User: The target is galactosyldiacylglycerol synthase from an unclassified Acidobacteriota bacterium, possibly just one domain of it: MIKLYDNENENEVGIISEAQLDVLVEELADESLDEYTYNINPKVISYLEGSGADSDLITLLRRALGSRTSMELRYEPD

The starting design is an antibody Fv: VH: QVQLQESGPGLVKPSETLSLTCTVSGYSKSYLITYNWIRQPFGKGLEWMGYINLKGNTNFNPSLKNRVTISRDTSKNQFSLKLSSVTAADTAVYYCARFHRVLGSDYWGQGTTVTVSS VL: DIQMTQSPSSLSASVGDRVTITCRASQDIRYPLNWYQQKPGKAPKLLIYYASHLASGVPSRFSGSGSGTDYTFTISSLQPEDIATYFCQQSRFNLLTFGGGTKLEIK

Folding the sequences together gives this model.
């Protein structure tokens, strides 16, 4: 299992599977300068949803983003 | 289950290109996996040379990036190293390795010695 | 580039001793530090990943800790089969850098 953190405030935002992380890495590889972090915004989440990311992952990402226009996620082993 | 095997010439002349291939018995469909070349001069430390991932994205050690190319043949489950303009300083054991970016998983070949000599 | 300074370069200890090896990074690497064991004539083997996680099948006498720039690898009770060279390795910024290694011998 993989822990997701909000890299801006260090809060743990959830636990995801390796398969869910694989979707993030596959679809967002070009959006990261550090292989452990990704910039997330509403358009990125909609893109992931349209690319077949499962609904649990999408719900988690939208909750983590909240009302912000963007955020930085970090992932690490659980 | 997963096995990696290096192959290629053990002797290369100075100024020529070193070329090695790694054959992987377990093809991964995960974008979290990287396929790496690491070398080790006899009695010395490990030097990472670069990796390639499932998308074909590469990253190289900056000290070598003008000389190193890593490529992948998906139809043969192989990835390859080319190191140009070799000198005696490039004499080493060369390993191929499969790493997981996040989880603790590593698979290494046995290593192959490449000697650069006239 | 991130430089890794590993110390000591060599170490002799007795069976049962606590052994400590350190790595210092030239800048903050935020936990993506690994520790490898390499026995003579063999490829390296991962022991610790992400500073403190034990790789599968690795005995619990091996542990890692640290954050930021300073990382420590510990063998709580040295065993005869632990004769090896140990390397730290960082992987932040899509670049992998190994430390210089610590050759461990048993008296």
């Amino acid at each position: 299992m993989i822990k997701l953190y909000d890299n801006e405030n260090e809060n743990e935002v959830g636990i995801i599977s390796e398969a869910q992380l694989d979707v993030l890495v596959e679809e967002l590889a070009d959006e990261s300068l550090d292989e452990y972090t990704y910039n997330i915004n509403p358009k990125v989440i909609s893109y992931l949803e349209g690319s077949g990311a499962d609904s649990d992952l999408i719900t988690l990402l939208r909750r983590a983003l909240g009302s912000r226009t963007s955020m930085e996620l970090r992932y690490e082993p659980d | 289950q997963v096995q990696l095997q290096e192959s290629g010439p053990g002797l290369v002349k100075p100024s020529e290109t070193l070329s090695l291939t790694c054959t992987v018995s377990g093809y991964s469909k995960s974008y979290l996996i990287t396929y790496n070349w690491i070398r080790q001069p006899f009695g010395k430390g490990l030097e990472w040379m670069g990796y390639i991932n499932l998308k074909g994205n590469t990253n190289f050690n900056p000290s070598l990036k003008n000389r190193v190319t890593i490529s992948r043949d998906t139809s043969k489950n192989q990835f390859s190293l080319k190191l140009s303009s070799v000198t005696a300083a490039d004499t080493a054991v060369y390993y191929c390795a499969r790493f997981h970016r996040v989880l603790g998983s590593d698979y290494w070949g046995q290593g192959t010695t490449v000697t650069v000599s006239s | 580039d991130i430089q890794m300074t590993q110390s000591p370069s060599s170490l002799s200890a007795s069976v049962g001793d606590r052994v400590t090896i350190t790595c210092r990074a030239s800048q903050d690497i935020r936990y993506p530090l690994n520790w490898y064991q390499q026995k003579p004539g063999k490829a390296p083997k991962l022991l610790i990943y992400y500073a403190s996680h034990l790789a599968s099948g690795v005995p619990s006498r091996f542990s890692g800790s640290g954050s930021g720039t300073d990382y420590t690898f510990t063998i709580s009770s040295l065993q005869p089969e632990d004769i090896a060279t140990y390397f730290c390795q960082q992987s932040r910024f899509n670049l992998l850098t190994f430390g210089g290694g610590t050759k461990l011998e048993i008296k």

How does it sit on the target?

Reply: Numbering is sequential along each chain; binder residues carry VH or VL, and all others are the target's. VH CDR1 lies against a helix bearing L21, D22, V25 and E26. VH CDR3 reaches E18, loop residues E35 and Y36, and a strand surface formed by I2 and Y75 to P77. VL also meets that loop and P77. All structures and outcomes here come from computational prediction, not from measurement.

User: The first round is VH L32K, in CDR1, where the leucine rests against L21 and V25. True or false: the variant and the starting design bind about equally?

Reply: False; the variant is predicted to bind far worse, and no reliable pose emerges. Burying a charge against this hydrophobic side of the helix is probably costly. The start remains the reference, meaning the best design so far.

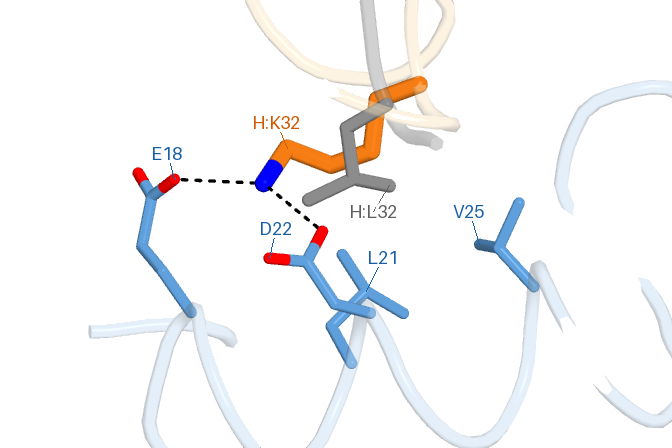
VH L32K near E18, L21, D22 and V25, with the old side chain gray, the new one orange and target residues blue. The close-ups each come from a single predicted structure, whose polar contacts are dashed; the text follows the consensus of the predictions, so the two can differ.

User: VH R101, in CDR3, forms a salt bridge with E35 and hydrogen bonds to its backbone. With VH R101I, would the binder hold on more firmly?

Reply: Yes, more firmly in the prediction, and this becomes the reference. Isoleucine gives up E35 but keeps the hydrogen bond from its own backbone to Y36, while VH K55 gains a salt bridge with D30. Arginine's polar contacts may not repay the cost of shedding its water.

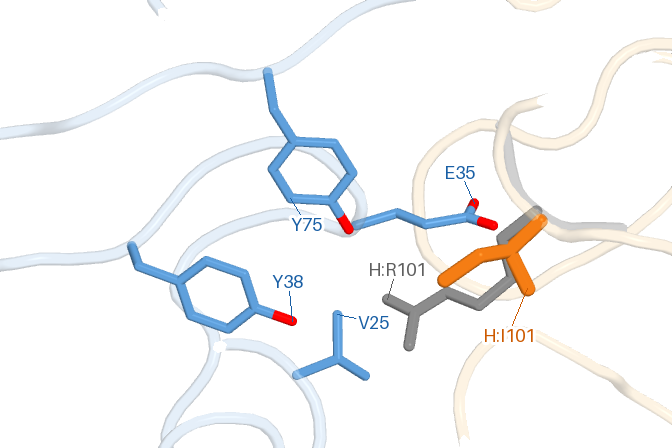
VH R101I with V25, E35, Y38 and Y75.

User: VH V102, also in CDR3, nestles against I2, Y75, E76 and P77. What happens to binding with VH V102F?

Reply: Predicted binding gets much weaker, so valine stays. The ring adds L21 and Y36, but the VH K55 salt bridge and a hydrogen bond from VL H53 to the D78 backbone disappear. Its bulk may push the partners out of register.

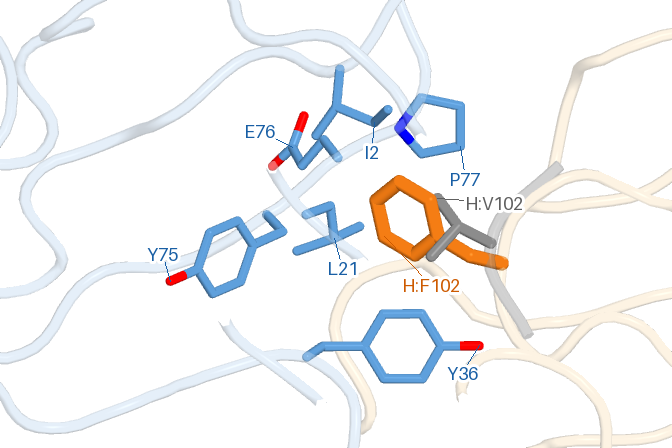
VH V102F among I2, L21, Y36, Y75, E76 and P77.

User: VH T34, in CDR1, has no stable contact, while VL Y50, in CDR2, hydrogen bonds to E76 and touches P77. Can VH T34F with VL Y50W be regarded as beneficial?

Reply: Yes, the pair is predicted to help and joins the reference. VH F34 and VH Y51 now meet L33, and VL W50 covers Y36, E76 and P77. VL CDR3 gains hydrogen bonds to L33 and D34, though some contacts with I2, D30 and D78 lapse. Broader nonpolar burial is a plausible cause, but neither substitution can be credited alone.

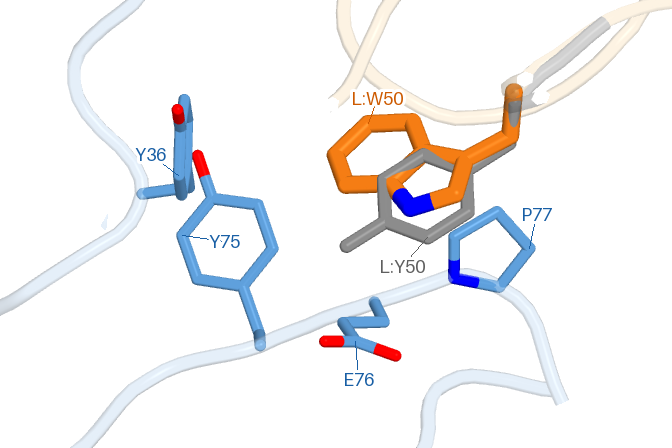
VL Y50W beside Y36, Y75, E76 and P77.

User: VL R30, in CDR1, has no lasting contact in this reference. True or false: VL R30Q binds about equally?

Reply: True, about equally by prediction, and the reference keeps arginine. Glutamine finds no steady partner either, which may explain the indifference, and contacts elsewhere are both gained and lost.

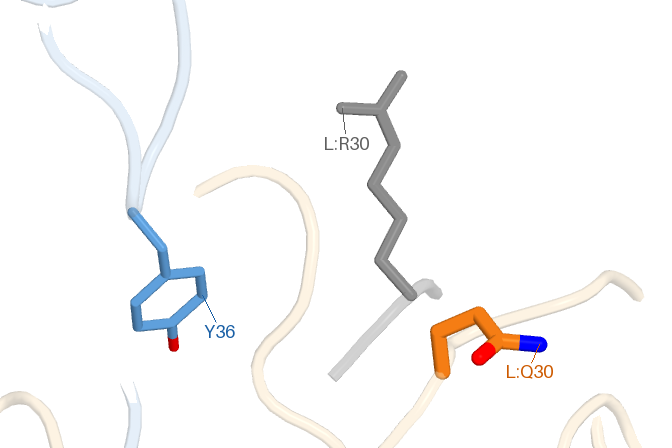
VL R30Q with Y36.

User: VH S30, in CDR1, grazes D22, and VL N94, in CDR3, touches L33 and hydrogen bonds to its backbone. Would VH S30K with VL N94M give a firmer hold?

Reply: No, the modelled hold is far weaker, and the pair is dropped. Lysine forms salt bridges with E18 and D22, and methionine meets E35 instead of L33. However, VH Y31 loses its backbone hydrogen bond to D22, and VH L32 loses E18 and D22. The new charge pairs apparently cannot offset a poorer fit at the helix or loop.

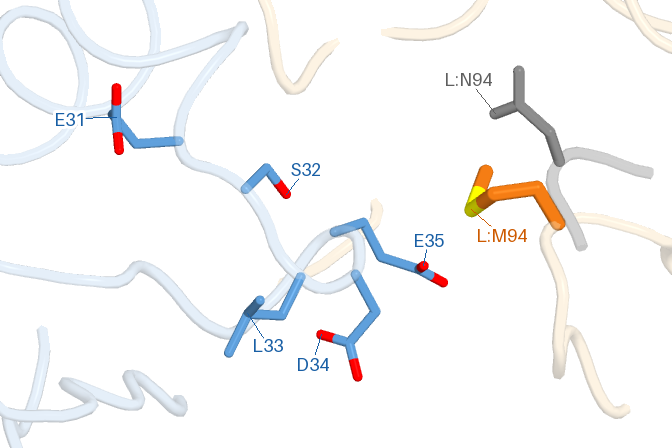
VL N94M beside the target loop from E31 to E35.

User: Framework residue VL Y49 leans on P77, and VL R92, in CDR3, only brushes D34. What happens with VL Y49T and VL R92Y?

Reply: Computed binding falls sharply, with no dependable pose, so neither is kept. Losing the ring against P77 or a positive charge near the acidic loop could matter, but there are no contacts to judge by.

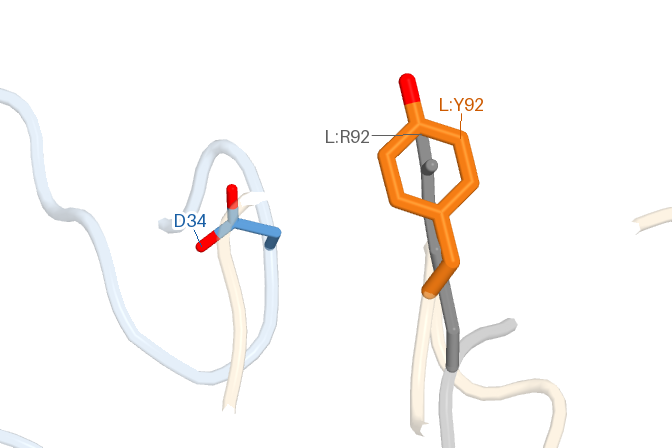
VL R92Y with D34.

User: VH H100, in CDR3, hydrogen bonds to E18, and VL W50 covers Y36, E76 and P77. Can VH H100L with VL W50H be considered beneficial?

Reply: No, it is predicted to be strongly detrimental, and the reference stands. The binder cannot be placed with confidence. Leucine's side chain cannot hydrogen bond and histidine offers less surface than tryptophan, so either could be responsible.

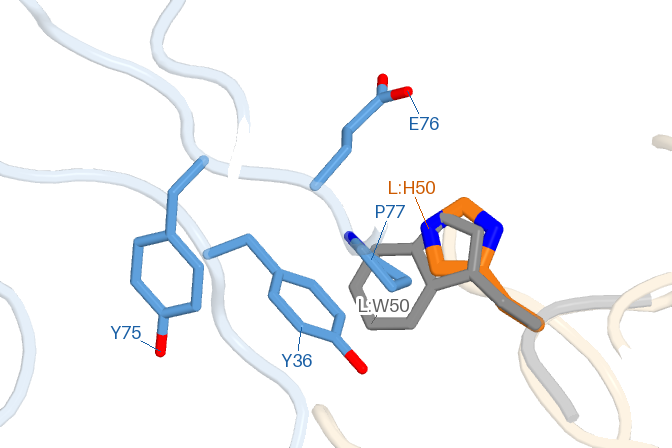
VL W50H near Y36, Y75, E76 and P77.

User: VL Y49 rests on P77, and VL S91, in CDR3, skims L33 and D34. True or false: VL Y49S with VL S91T binds about as well as the reference?

Reply: False; expected binding is far worse, and both are discarded. Serine loses P77, as does VH L103, while threonine still only skims the loop. Uncovering P77 seems the likelier cause, although VL Y49 is not changed alone.

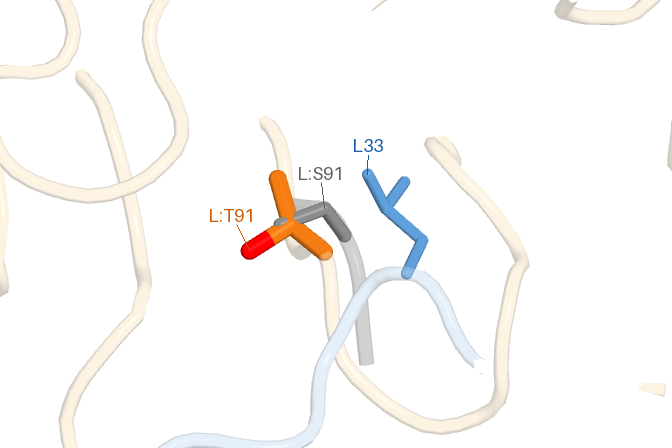
VL S91T with L33.

User: VL P32, in CDR1, touches Y36, and VL W50 spans Y36, E76 and P77. Would VL P32R with VL W50R grip more firmly?

Reply: No, much less firmly in the prediction, so the reference is unchanged. VL R32 still touches Y36, while VL R50 keeps P77 and forms a salt bridge with E76 but leaves Y36. Flexible, like-charged side chains may be poor replacements for rings on this surface.

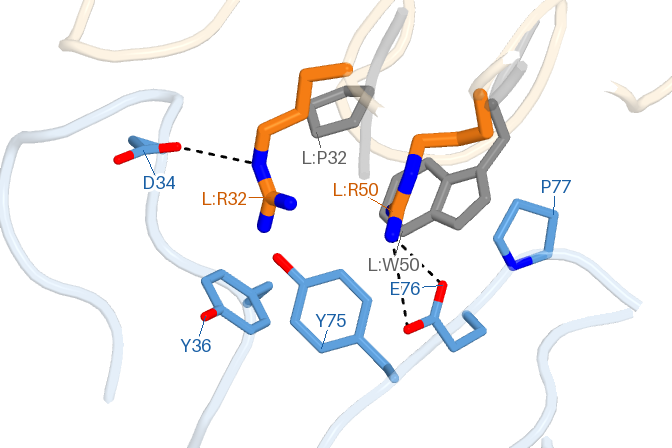
VL W50R and VL P32R with D34, Y36, Y75, E76 and P77.

User: VH Y31, in CDR1, lies along D22, V25 and E26, hydrogen bonding to both acids, and VH H100 bonds to E18. What if we go with VH Y31H and VH H100F?

Reply: Modelled binding gets far weaker, and neither is adopted. Neither new residue holds a stable contact, and VH L32 loses E18 and D22. The pair probably removes the polar anchors that position VH on the helix.

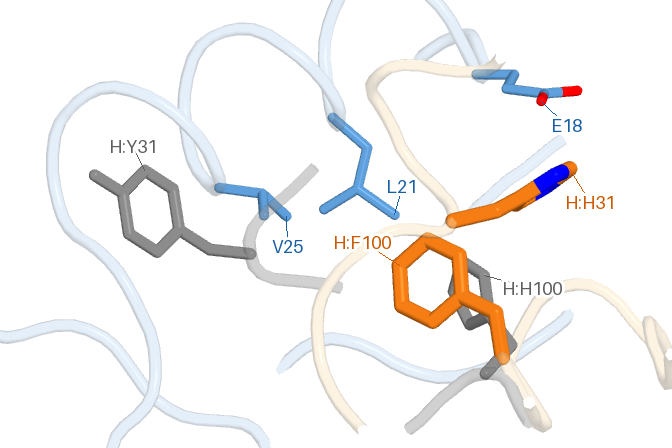
VH Y31H and VH H100F near E18, L21 and V25, with the old binder laid onto the new pose.

User: VH L32 contacts E18, L21, D22 and V25, while VH N57, in CDR2, just reaches D30. Is VH L32F with VH N57D beneficial?

Reply: No, it is computed to be very harmful and is left behind. Phenylalanine trades E18 for L33 and Y75, while VH Y51 loses L33 and VH K55 loses contacts with V25 and E26. Aspartate finds no partner. The ring may crowd its neighbours, or D30 may repel the new acid.

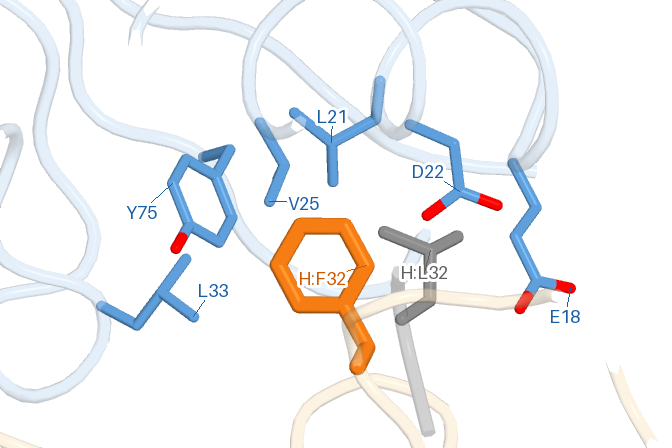
VH L32F among E18, L21, D22, V25, L33 and Y75.

User: VH L103, in CDR3, sits against I2, E18 and P77, and VL P32 against Y36. True or false: VH L103V with VL P32E leaves binding about equal?

Reply: False; predicted binding is far worse, and the reference holds. The binder takes a different pose, with valine out of steady contact and glutamate forming a salt bridge with K43. Shorter reach or a charge beside Y36 could have upset the original arrangement.

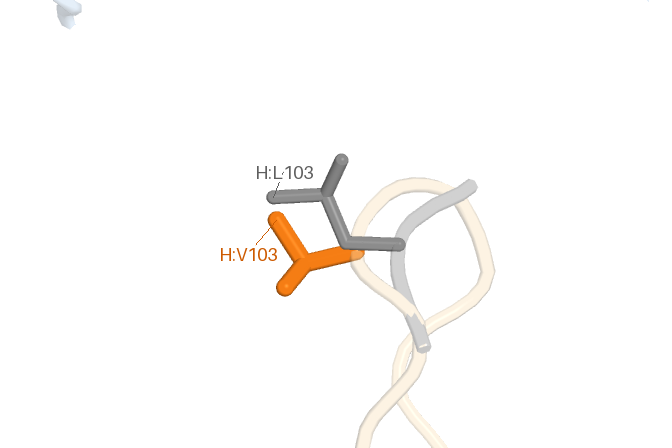
VH L103V, with the old binder laid onto the new pose.

User: With VL P32A replacing that same proline against Y36, would the binder hold on more firmly?

Reply: Yes, the expected hold is firmer, and this becomes the reference. Alanine only grazes Y36. VL R30 gains a hydrogen bond to the E35 backbone and VH K55 to the L28 backbone, while VL CDR3 loses bonds to L33 and D34. A small, neutral residue without proline's rigidity may let the loop settle, though the local contacts do not explain the gain.

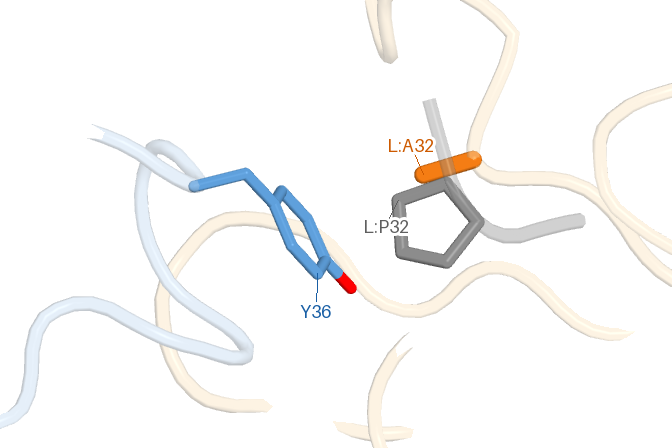
VL P32A beside Y36.

User: VH L103 still touches I2, E18 and P77. What happens with VH L103F?

Reply: Binding is predicted to weaken greatly, so leucine stays. Phenylalanine retains only E18, and VH V102 loses E76. The flat ring probably cannot fit where leucine reaches both I2 and P77.

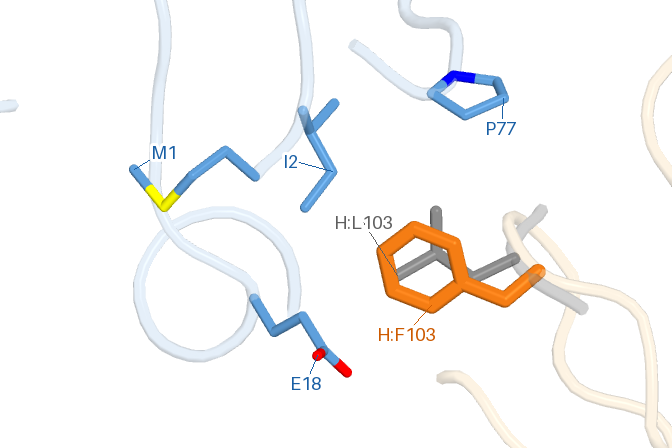
VH L103F with M1, I2, E18 and P77.

User: VH I101 now lies against S32 and Y75. Can restoring arginine, VH I101R, be regarded as beneficial?

Reply: No, it is predicted to be highly detrimental, and isoleucine stays. Arginine makes a salt bridge with D30 and hydrogen bonds with S32, E35, Y36 and Y75, but the bonds from VH K55 to L28 and VL R30 to E35 vanish. As in the second round, confining this charged side chain may cost more than its contacts return.

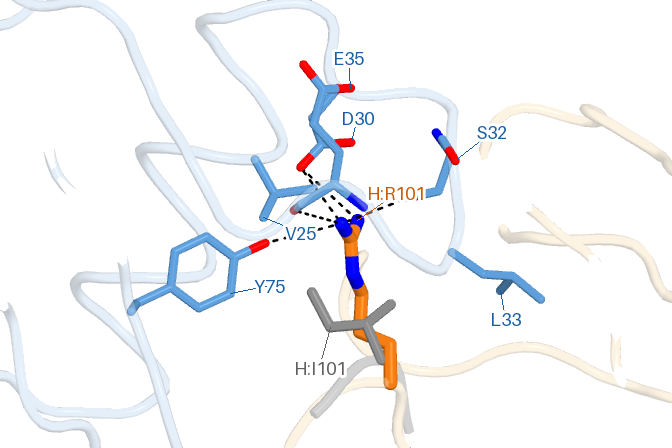
VH I101R among V25, D30, S32, L33, E35 and Y75.

User: Which design is best overall?

Reply: The one carrying VH T34F, VH R101I, VL P32A and VL Y50W. It is predicted to bind far better than the start, with a confidently modelled interface: VH: QVQLQESGPGLVKPSETLSLTCTVSGYSKSYLIFYNWIRQPFGKGLEWMGYINLKGNTNFNPSLKNRVTISRDTSKNQFSLKLSSVTAADTAVYYCARFHIVLGSDYWGQGTTVTVSS VL: DIQMTQSPSSLSASVGDRVTITCRASQDIRYALNWYQQKPGKAPKLLIYWASHLASGVPSRFSGSGSGTDYTFTISSLQPEDIATYFCQQSRFNLLTFGGGTKLEIK

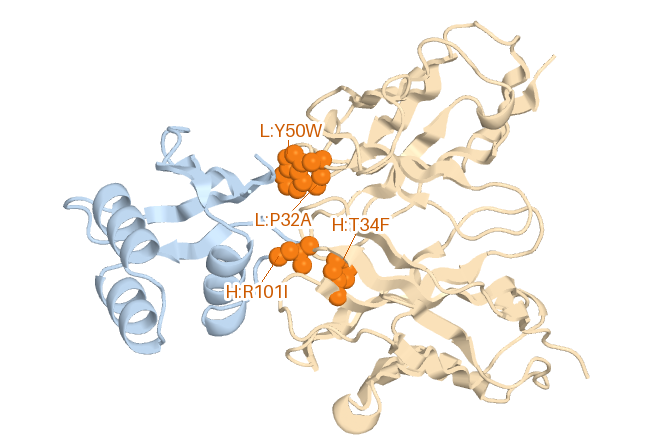
The whole final complex, with the target pale blue, the binder pale orange and side chains that differ from the start as orange spheres.

User: What does this target want from a binder?

Reply: Although the site is acidic, the predictions favor well-fitted nonpolar side chains supported by hydrogen bonds. On the helix, they favor leucine at VH 32 against L21 and V25, with VH Y31, VH K55 and VH H100 supplying hydrogen bonds. On the strands, they favor aliphatic VH I101, VH V102 and VH L103, with aromatic VL Y49 and VL W50 over P77. At the loop, they favor VH F34 against L33 and a small residue at VL 32. The evidence for VH Y31, VH F34, VH H100, VL Y49 and VL W50 comes from paired substitutions, so their individual roles are less certain, and VH K55 is judged by its contacts alone.

The predictions disfavor lysine at VH 32, arginine at VH 101, phenylalanine at VH 102 or VH 103, and new salt bridges that come at the expense of existing packing.